# Designing an antibody Fv against a bacterial SAP domain-containing protein

Target, a bacterial SAP domain-containing protein (possibly a single domain of it): MLESRPEFKDIKSFEEFNKYYWYREELSKVCKSLGLEYRGTKKELNYIIEEYFKGNKIKKIFKE

Starting Fv, numbered sequentially along each chain: VH: QVQLVQSGAEVKKPGSSVKVSCKASGGIFDIQGIGWVRQAPGQGLEWMGVIYLDIGFADYPQRFQGRVTITADESTATAYMELRSLRSDDTAVYYCARVREDENGDYTLDYWGQGTLVTVSS VL: DIQMTQSPSSLSASVGDRVTITCRASDMISNDLNWYQHKPGEAPKLLIYSASRLHTGVPSRFSGSGSGTDFTLTINNLQPEDFATYYCQQYYGRFFSFGGGTKVEIK

A model of the two together, with the target as the first chain:
């Protein structure tokens, strides 16, 4: 399963995304590239990505 | 200084496809994304989608799902928008634009290509 | 999806006038709103971002205000080069969207 995971760019829904294991660093990269909050726990980053697929952007409030 | 240069005007038949190119003269590194916007005659601006270059992720509103493909080739600093199954109401000027995130996390379309007229007629 | 409604759709004004264009979002968008100027034969040009921030090189006679759902672009001391169509655009949602445009014409 993990070795056959598609790249994020090929994922079309959160349902599909959620079938696979993602490392926190990978989640953080996706969130950063989409202009979202990218700091946080793996659980927080998964929630941010889920919200993105629903149409909601959870943006970084403060810049680094 | 970033400049976006688009491919030339095209005349297409209904049912065919068009692929418009958008070359970044300063390279596409440091570009968050390349977005595509069209304007049909007498109409306003319409968002078609974006490719986020860092992860190669293209994202389209539902109106264009299944008909549009946005890609990028980092080696040539070029983004592409392909629109399939063309109809006469797809006649429009197609623009590419840089999607830029500023220091506050706000997005702008701050550099635009010159536009590409695509005419769809029988 | 977030719909943007501009008003008026067109207006006539003279050089030197103060004009006001409004934009209303179908949902709360905070201050995630940009304004663009579009002239025939040219690409659109960014004027205002984050509802009220002036883009580099844009004359100070342009200003933006508002937050939430109601936004305003104001042009003071209208100049001949300002006759154009103006668009608002939100970036709060996953998919961007534009208002229908406001054409500013010479009276």

All structures and binding outcomes here are predictions, with no experimental affinity measurements behind them.

## 1. CDR-H3 and CDR-L1

Heavy-chain V99->I / light-chain D32->S left the modelled interaction essentially unchanged. Neither valine nor isoleucine at heavy-chain 99 made steady contact with the target. Light-chain serine gave up the aspartate's salt bridge to target K59, and heavy-chain D106 lost its own, while the heavy-chain G105 backbone gained a hydrogen bond to that lysine. Charge pairing there therefore seemed dispensable. The starting design remained the running best.

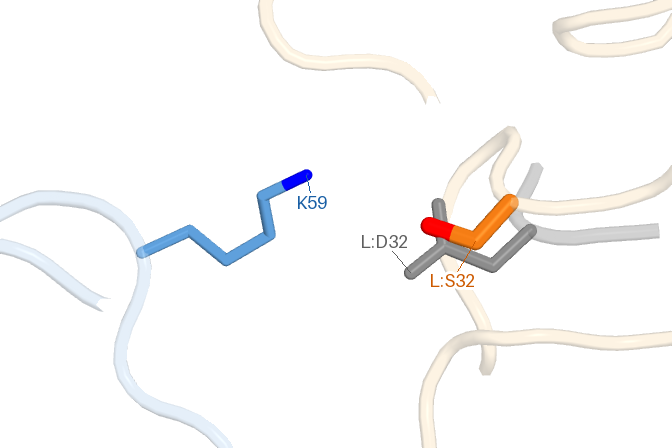
Light-chain D32->S beside target K59, with the old side chain in gray, the new one in orange and the target in blue. The close-ups each come from a single predicted structure, whose polar contacts are dashed; the text counts only contacts that most of the models share.

## 2. CDR-H2 and CDR-L3

Heavy-chain Y52->M / light-chain R94->T was disfavored by the calculation. The variant could not be placed reliably on the target. Previously, heavy-chain Y52 had rested against target L34, while light-chain R94 had lain along target Y52, F53 and G55, hydrogen-bonding to the backbone of the last two. Threonine probably lacked that reach, although losing the aromatic ring may also have mattered.

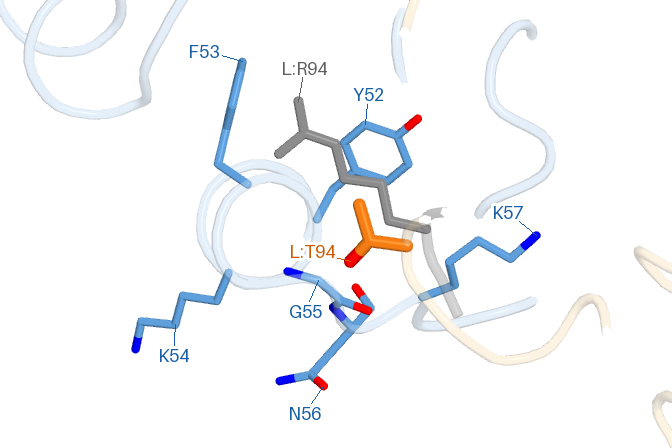
Light-chain R94->T, overlaid on the earlier pose, with target Y52, F53 and G55.

## 3. CDR-H1 and CDR-H2

With heavy-chain Q32->H / I55->V, the modelled interaction got weaker. No dependable binding geometry emerged. Heavy-chain Q32 had hydrogen-bonded to the target S33 backbone, and heavy-chain I55 had sat against target F8, K29, S33 and L34. The smaller valine may have underfilled that patch, but its effect could not be separated from the histidine's.

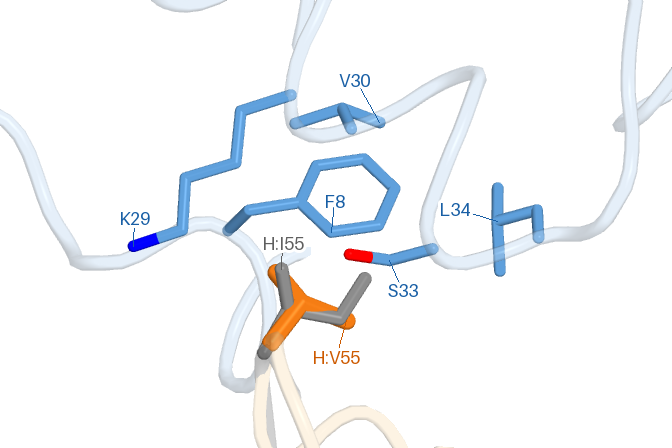
Heavy-chain I55->V among target F8, K29, V30, S33 and L34.

## 4. CDR-H3 and CDR-L1

The predicted effect of heavy-chain E101->Y / light-chain D32->S was positive. The glutamate had only grazed target K32 and G35, whereas tyrosine packed against G35 and hydrogen-bonded to the target S33 backbone. Light-chain S32 replaced the salt bridge to target K59 with a hydrogen bond. Elsewhere, heavy-chain Y107 and light-chain G93 engaged target K57, and heavy-chain Q32 lost its hydrogen bond.

Glycine leaves the backbone exposed, which suits a flat ring. Since the serine had brought no gain in variant 1, tyrosine was the likelier contributor, though it was not tested alone. Both substitutions entered the running best.

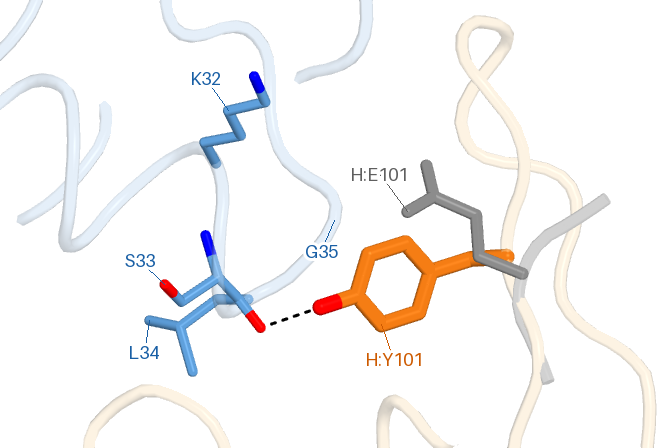
Heavy-chain E101->Y next to target K32, S33, L34 and G35.

## 5. CDR-H2 and CDR-H3

Heavy-chain Y52->L / G105->N made the modelled interaction much weaker. Leucine kept the tyrosine's contact with target L34. Asparagine packed and hydrogen-bonded at target G35 and K59, which glycine had scarcely reached. However, heavy-chain I55 came away from target L34, and light-chain S32 lost its bond to target K59. These contacts did not readily explain so large a decline.

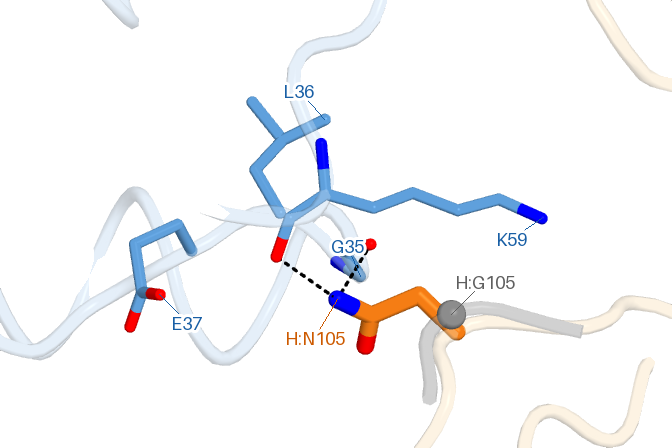
Heavy-chain G105->N near target G35, L36, E37 and K59.

## 6. CDR-H2 and CDR-L1

The calculation strongly disfavored heavy-chain D59->R / light-chain S32->D. Its placement of the Fv was uncertain. Heavy-chain D59 had hydrogen-bonded to target Y52, and light-chain S32 to target K59. The light-chain substitution merely restored the starting residue, so suspicion fell on the arginine: a long, positive side chain is a poor stand-in for a short hydrogen-bond acceptor.

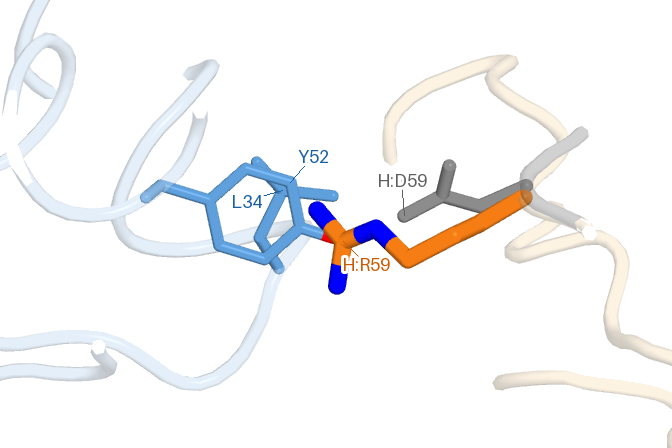
Heavy-chain D59->R, superposed on the earlier pose, with target L34 and Y52.

## 7. CDR-H2 and CDR-H3

For heavy-chain D59->N / Y107->F, the predicted effect was strongly negative. Although both changes were conservative, no trustworthy complex resulted. Asparagine removed the charge from the partner of target Y52. Phenylalanine removed the hydroxyl from a tyrosine that had hydrogen-bonded to the target L34 backbone and packed against G35 and K57. Either polar group, or both, may have been needed to hold the Fv in place.

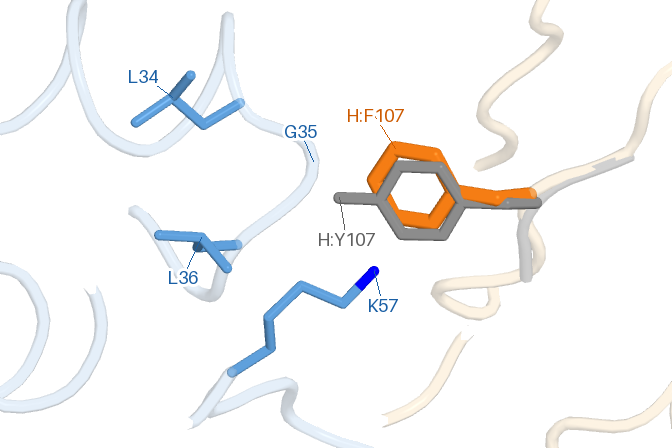
Heavy-chain Y107->F, laid onto the earlier pose, with target L34, G35, L36 and K57.

## 8. CDR-H1 and CDR-H3

Heavy-chain Q32->F / D106->N made the modelled interaction stronger. The glutamine no longer had a steady partner, but phenylalanine packed against target S33 and L34, and heavy-chain D54 also settled against S33. Asparagine gave up the aspartate's salt bridge to target K59 without replacing it. Covering the end of the target helix with a hydrophobic ring plausibly outweighed an exposed ion pair, though neither substitution was isolated. This variant became the running best.

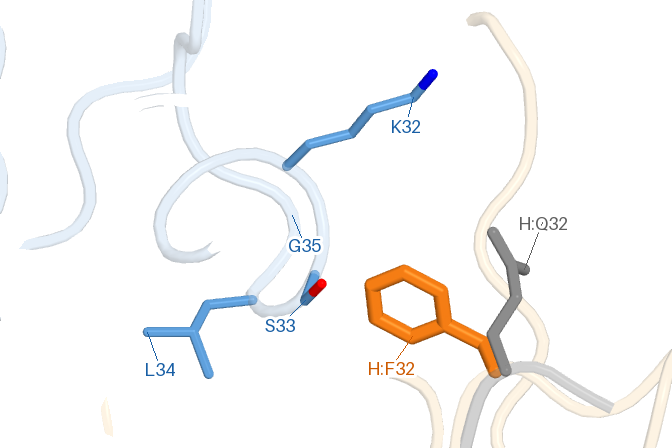
Heavy-chain Q32->F alongside target K32, S33, L34 and G35.

## 9. CDR-H3

The modelled interaction weakened with heavy-chain Y101->S / G105->S. In the running best, heavy-chain Y101 had covered target G35 and hydrogen-bonded to its backbone; serine hardly reached it. At heavy-chain 105, a backbone hydrogen bond to target K59 gave way to packing on that lysine and a bond to the G35 backbone. These new contacts may have been too little to offset the missing ring.

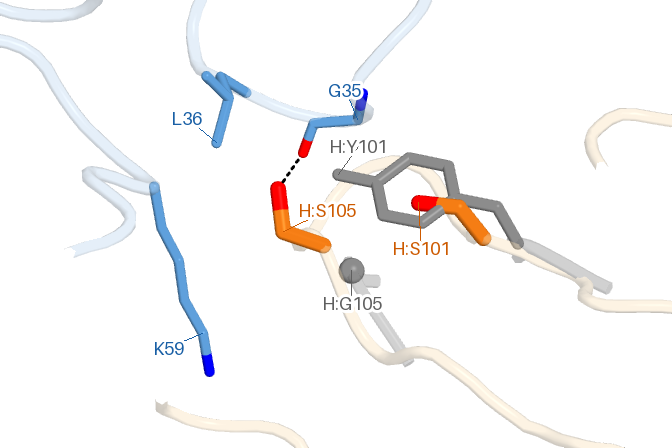
Heavy-chain Y101->S / G105->S with target G35, L36 and K59.

## 10. CDR-H2

Heavy-chain G56->R / F57->Y had a strongly negative predicted effect. The binding mode was left unresolved. Heavy-chain G56 had just brushed target K9, and heavy-chain F57 had packed against target F8, K9 and L34. Arginine could have repelled the lysine or strained the loop, while the tyrosine hydroxyl may have fitted poorly in a largely nonpolar site.

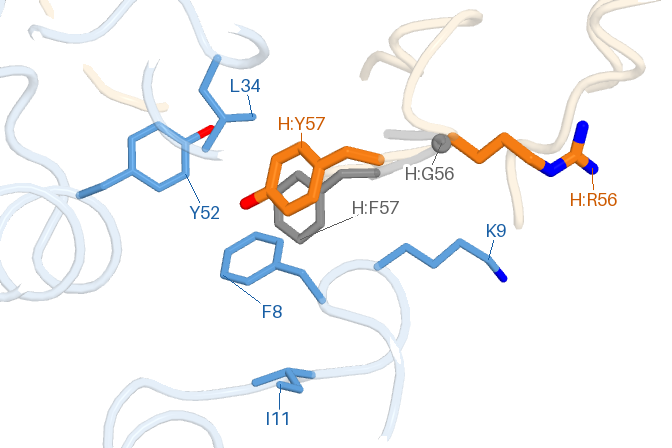
Heavy-chain G56->R / F57->Y, overlaid on the earlier pose, near target F8, K9, I11, L34 and Y52.

## 11. CDR-H2 and CDR-L3

Heavy-chain D59->A / light-chain R94->K was heavily disfavored by the calculation. No reliable docking was found. Alanine could not reproduce the aspartate's hydrogen bond to target Y52. Lysine kept the arginine's charge but lacked its flat guanidinium group, which may have mattered along target Y52, F53 and G55. Both substitutions affected partners of the same target tyrosine, so either could have been responsible.

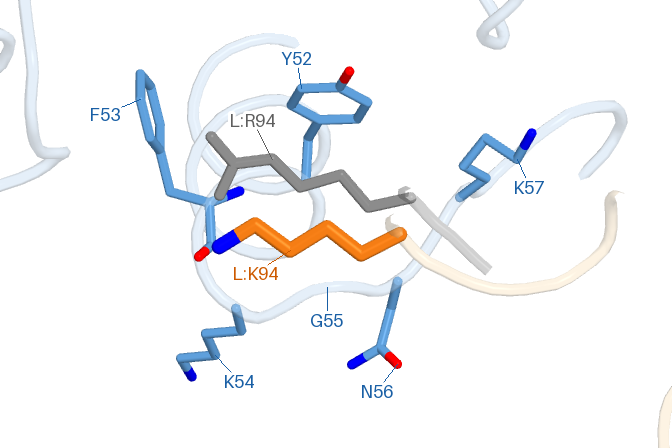
Light-chain R94->K, placed on the earlier pose, with target Y52, F53 and G55.

## 12. CDR-H2

After heavy-chain Y52->H / F57->L, the modelled interaction was far weaker. Histidine still touched target L34, as tyrosine had. Leucine retained the phenylalanine's contacts with target F8 and K9 but no longer reached L34. Two smaller side chains probably covered this hydrophobic patch less completely.

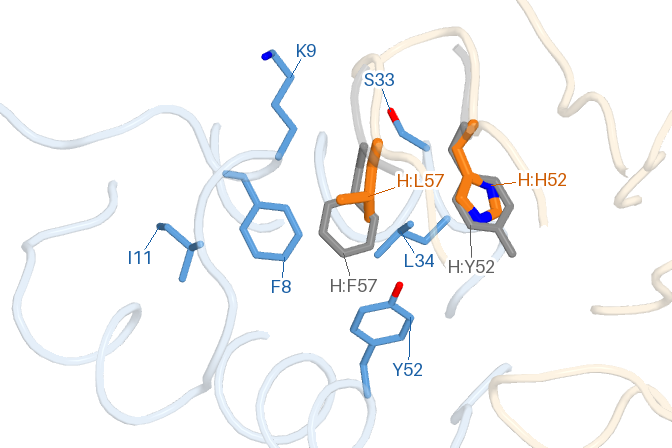
Heavy-chain Y52->H / F57->L around target F8, K9, S33 and L34.

## 13. CDR-H2 and CDR-L3

The predicted effect of heavy-chain I55->Y / light-chain Y91->E was neutral. The new tyrosine matched the isoleucine's contacts with target F8, K29, V30 and S33. Glutamate kept the backbone hydrogen bond to target K57 and added a salt bridge to K59, while heavy-chain D54 lost its hydrogen bond to target S33. Gains and losses may have cancelled, and variant 8 remained the running best.

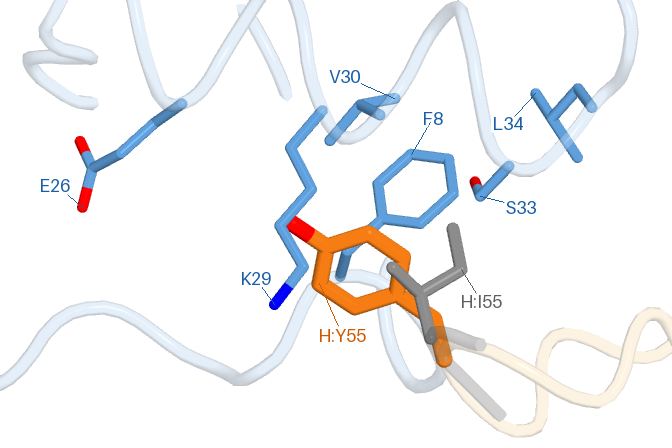
Heavy-chain I55->Y facing target F8, K29, V30 and S33.

## 14. CDR-H2 and CDR-L1

Heavy-chain Y52->Q / light-chain S32->E greatly weakened the modelled interaction. Glutamine abandoned the tyrosine's contact with target L34, instead packing on S33 and hydrogen-bonding to its backbone. Glutamate formed a salt bridge with target K59, which serine had by then only skimmed. The added polar contacts apparently could not replace aromatic packing on the leucine.

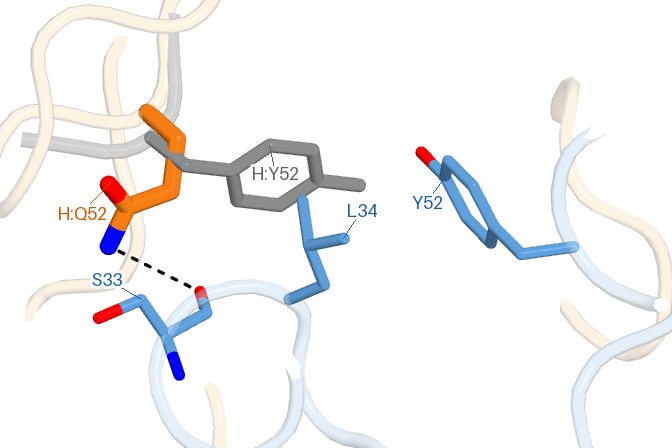
Heavy-chain Y52->Q beside target S33, L34 and Y52.

## 15. CDR-H1 and CDR-L3

The calculation favored heavy-chain F29->S / light-chain G93->W. Heavy-chain 29 had no steady target contact before or after. Tryptophan preserved the glycine's backbone hydrogen bond to target K57 and added packing against N56, although heavy-chain D54 no longer packed on target S33. The indole's extra coverage of the strand was the more direct explanation, but an indirect effect of the serine could not be excluded. Both substitutions were kept.

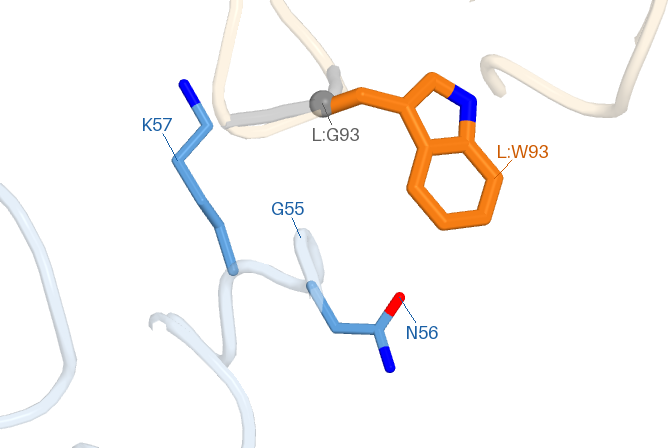
Light-chain G93->W next to target G55, N56 and K57.

## What the predictions favor for this target

Variant 15 was the overall best, with a confidently modelled interface and a much stronger predicted interaction than the start. It carried heavy-chain F29->S / Q32->F / E101->Y / D106->N and light-chain D32->S / G93->W.

Final sequence: VH: QVQLVQSGAEVKKPGSSVKVSCKASGGISDIFGIGWVRQAPGQGLEWMGVIYLDIGFADYPQRFQGRVTITADESTATAYMELRSLRSDDTAVYYCARVRYDENGNYTLDYWGQGTLVTVSS VL: DIQMTQSPSSLSASVGDRVTITCRASDMISNSLNWYQHKPGEAPKLLIYSASRLHTGVPSRFSGSGSGTDFTLTINNLQPEDFATYYCQQYYWRFFSFGGGTKVEIK

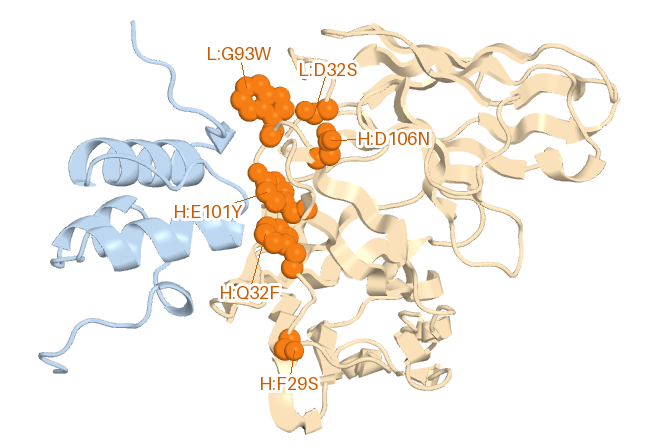
The final complex, with the target in pale blue, the Fv in pale orange and side chains that differ from the start as orange spheres.

Every variant combined two substitutions, so preferences at single positions remain inferences.

The predictions favored large, mostly aromatic side chains over target F8 and S33 to G35: heavy-chain F32, Y52, I55, F57 and Y101. Tyrosine also appeared tolerable at heavy-chain 55. Along the target strand, they favored light-chain W93 against N56, with the backbones of light-chain 91 and 93 bonding to K57.

The polar anchors to preserve were heavy-chain D59 at target Y52, heavy-chain Y107 at the target L34 and G35 backbone, and light-chain R94 along target Y52 to G55. Heavy-chain D54 also retained its hydrogen bond to target S33.

Every variant that replaced heavy-chain Y52, G56, F57, D59, G105 or Y107, or light-chain R94, was disfavored, even when the change was conservative. Adding acidic partners for target K59 brought no predicted gain, and the best design had no salt bridge to it. The calculation instead favored added aromatic packing around an intact set of hydrogen-bonding anchors.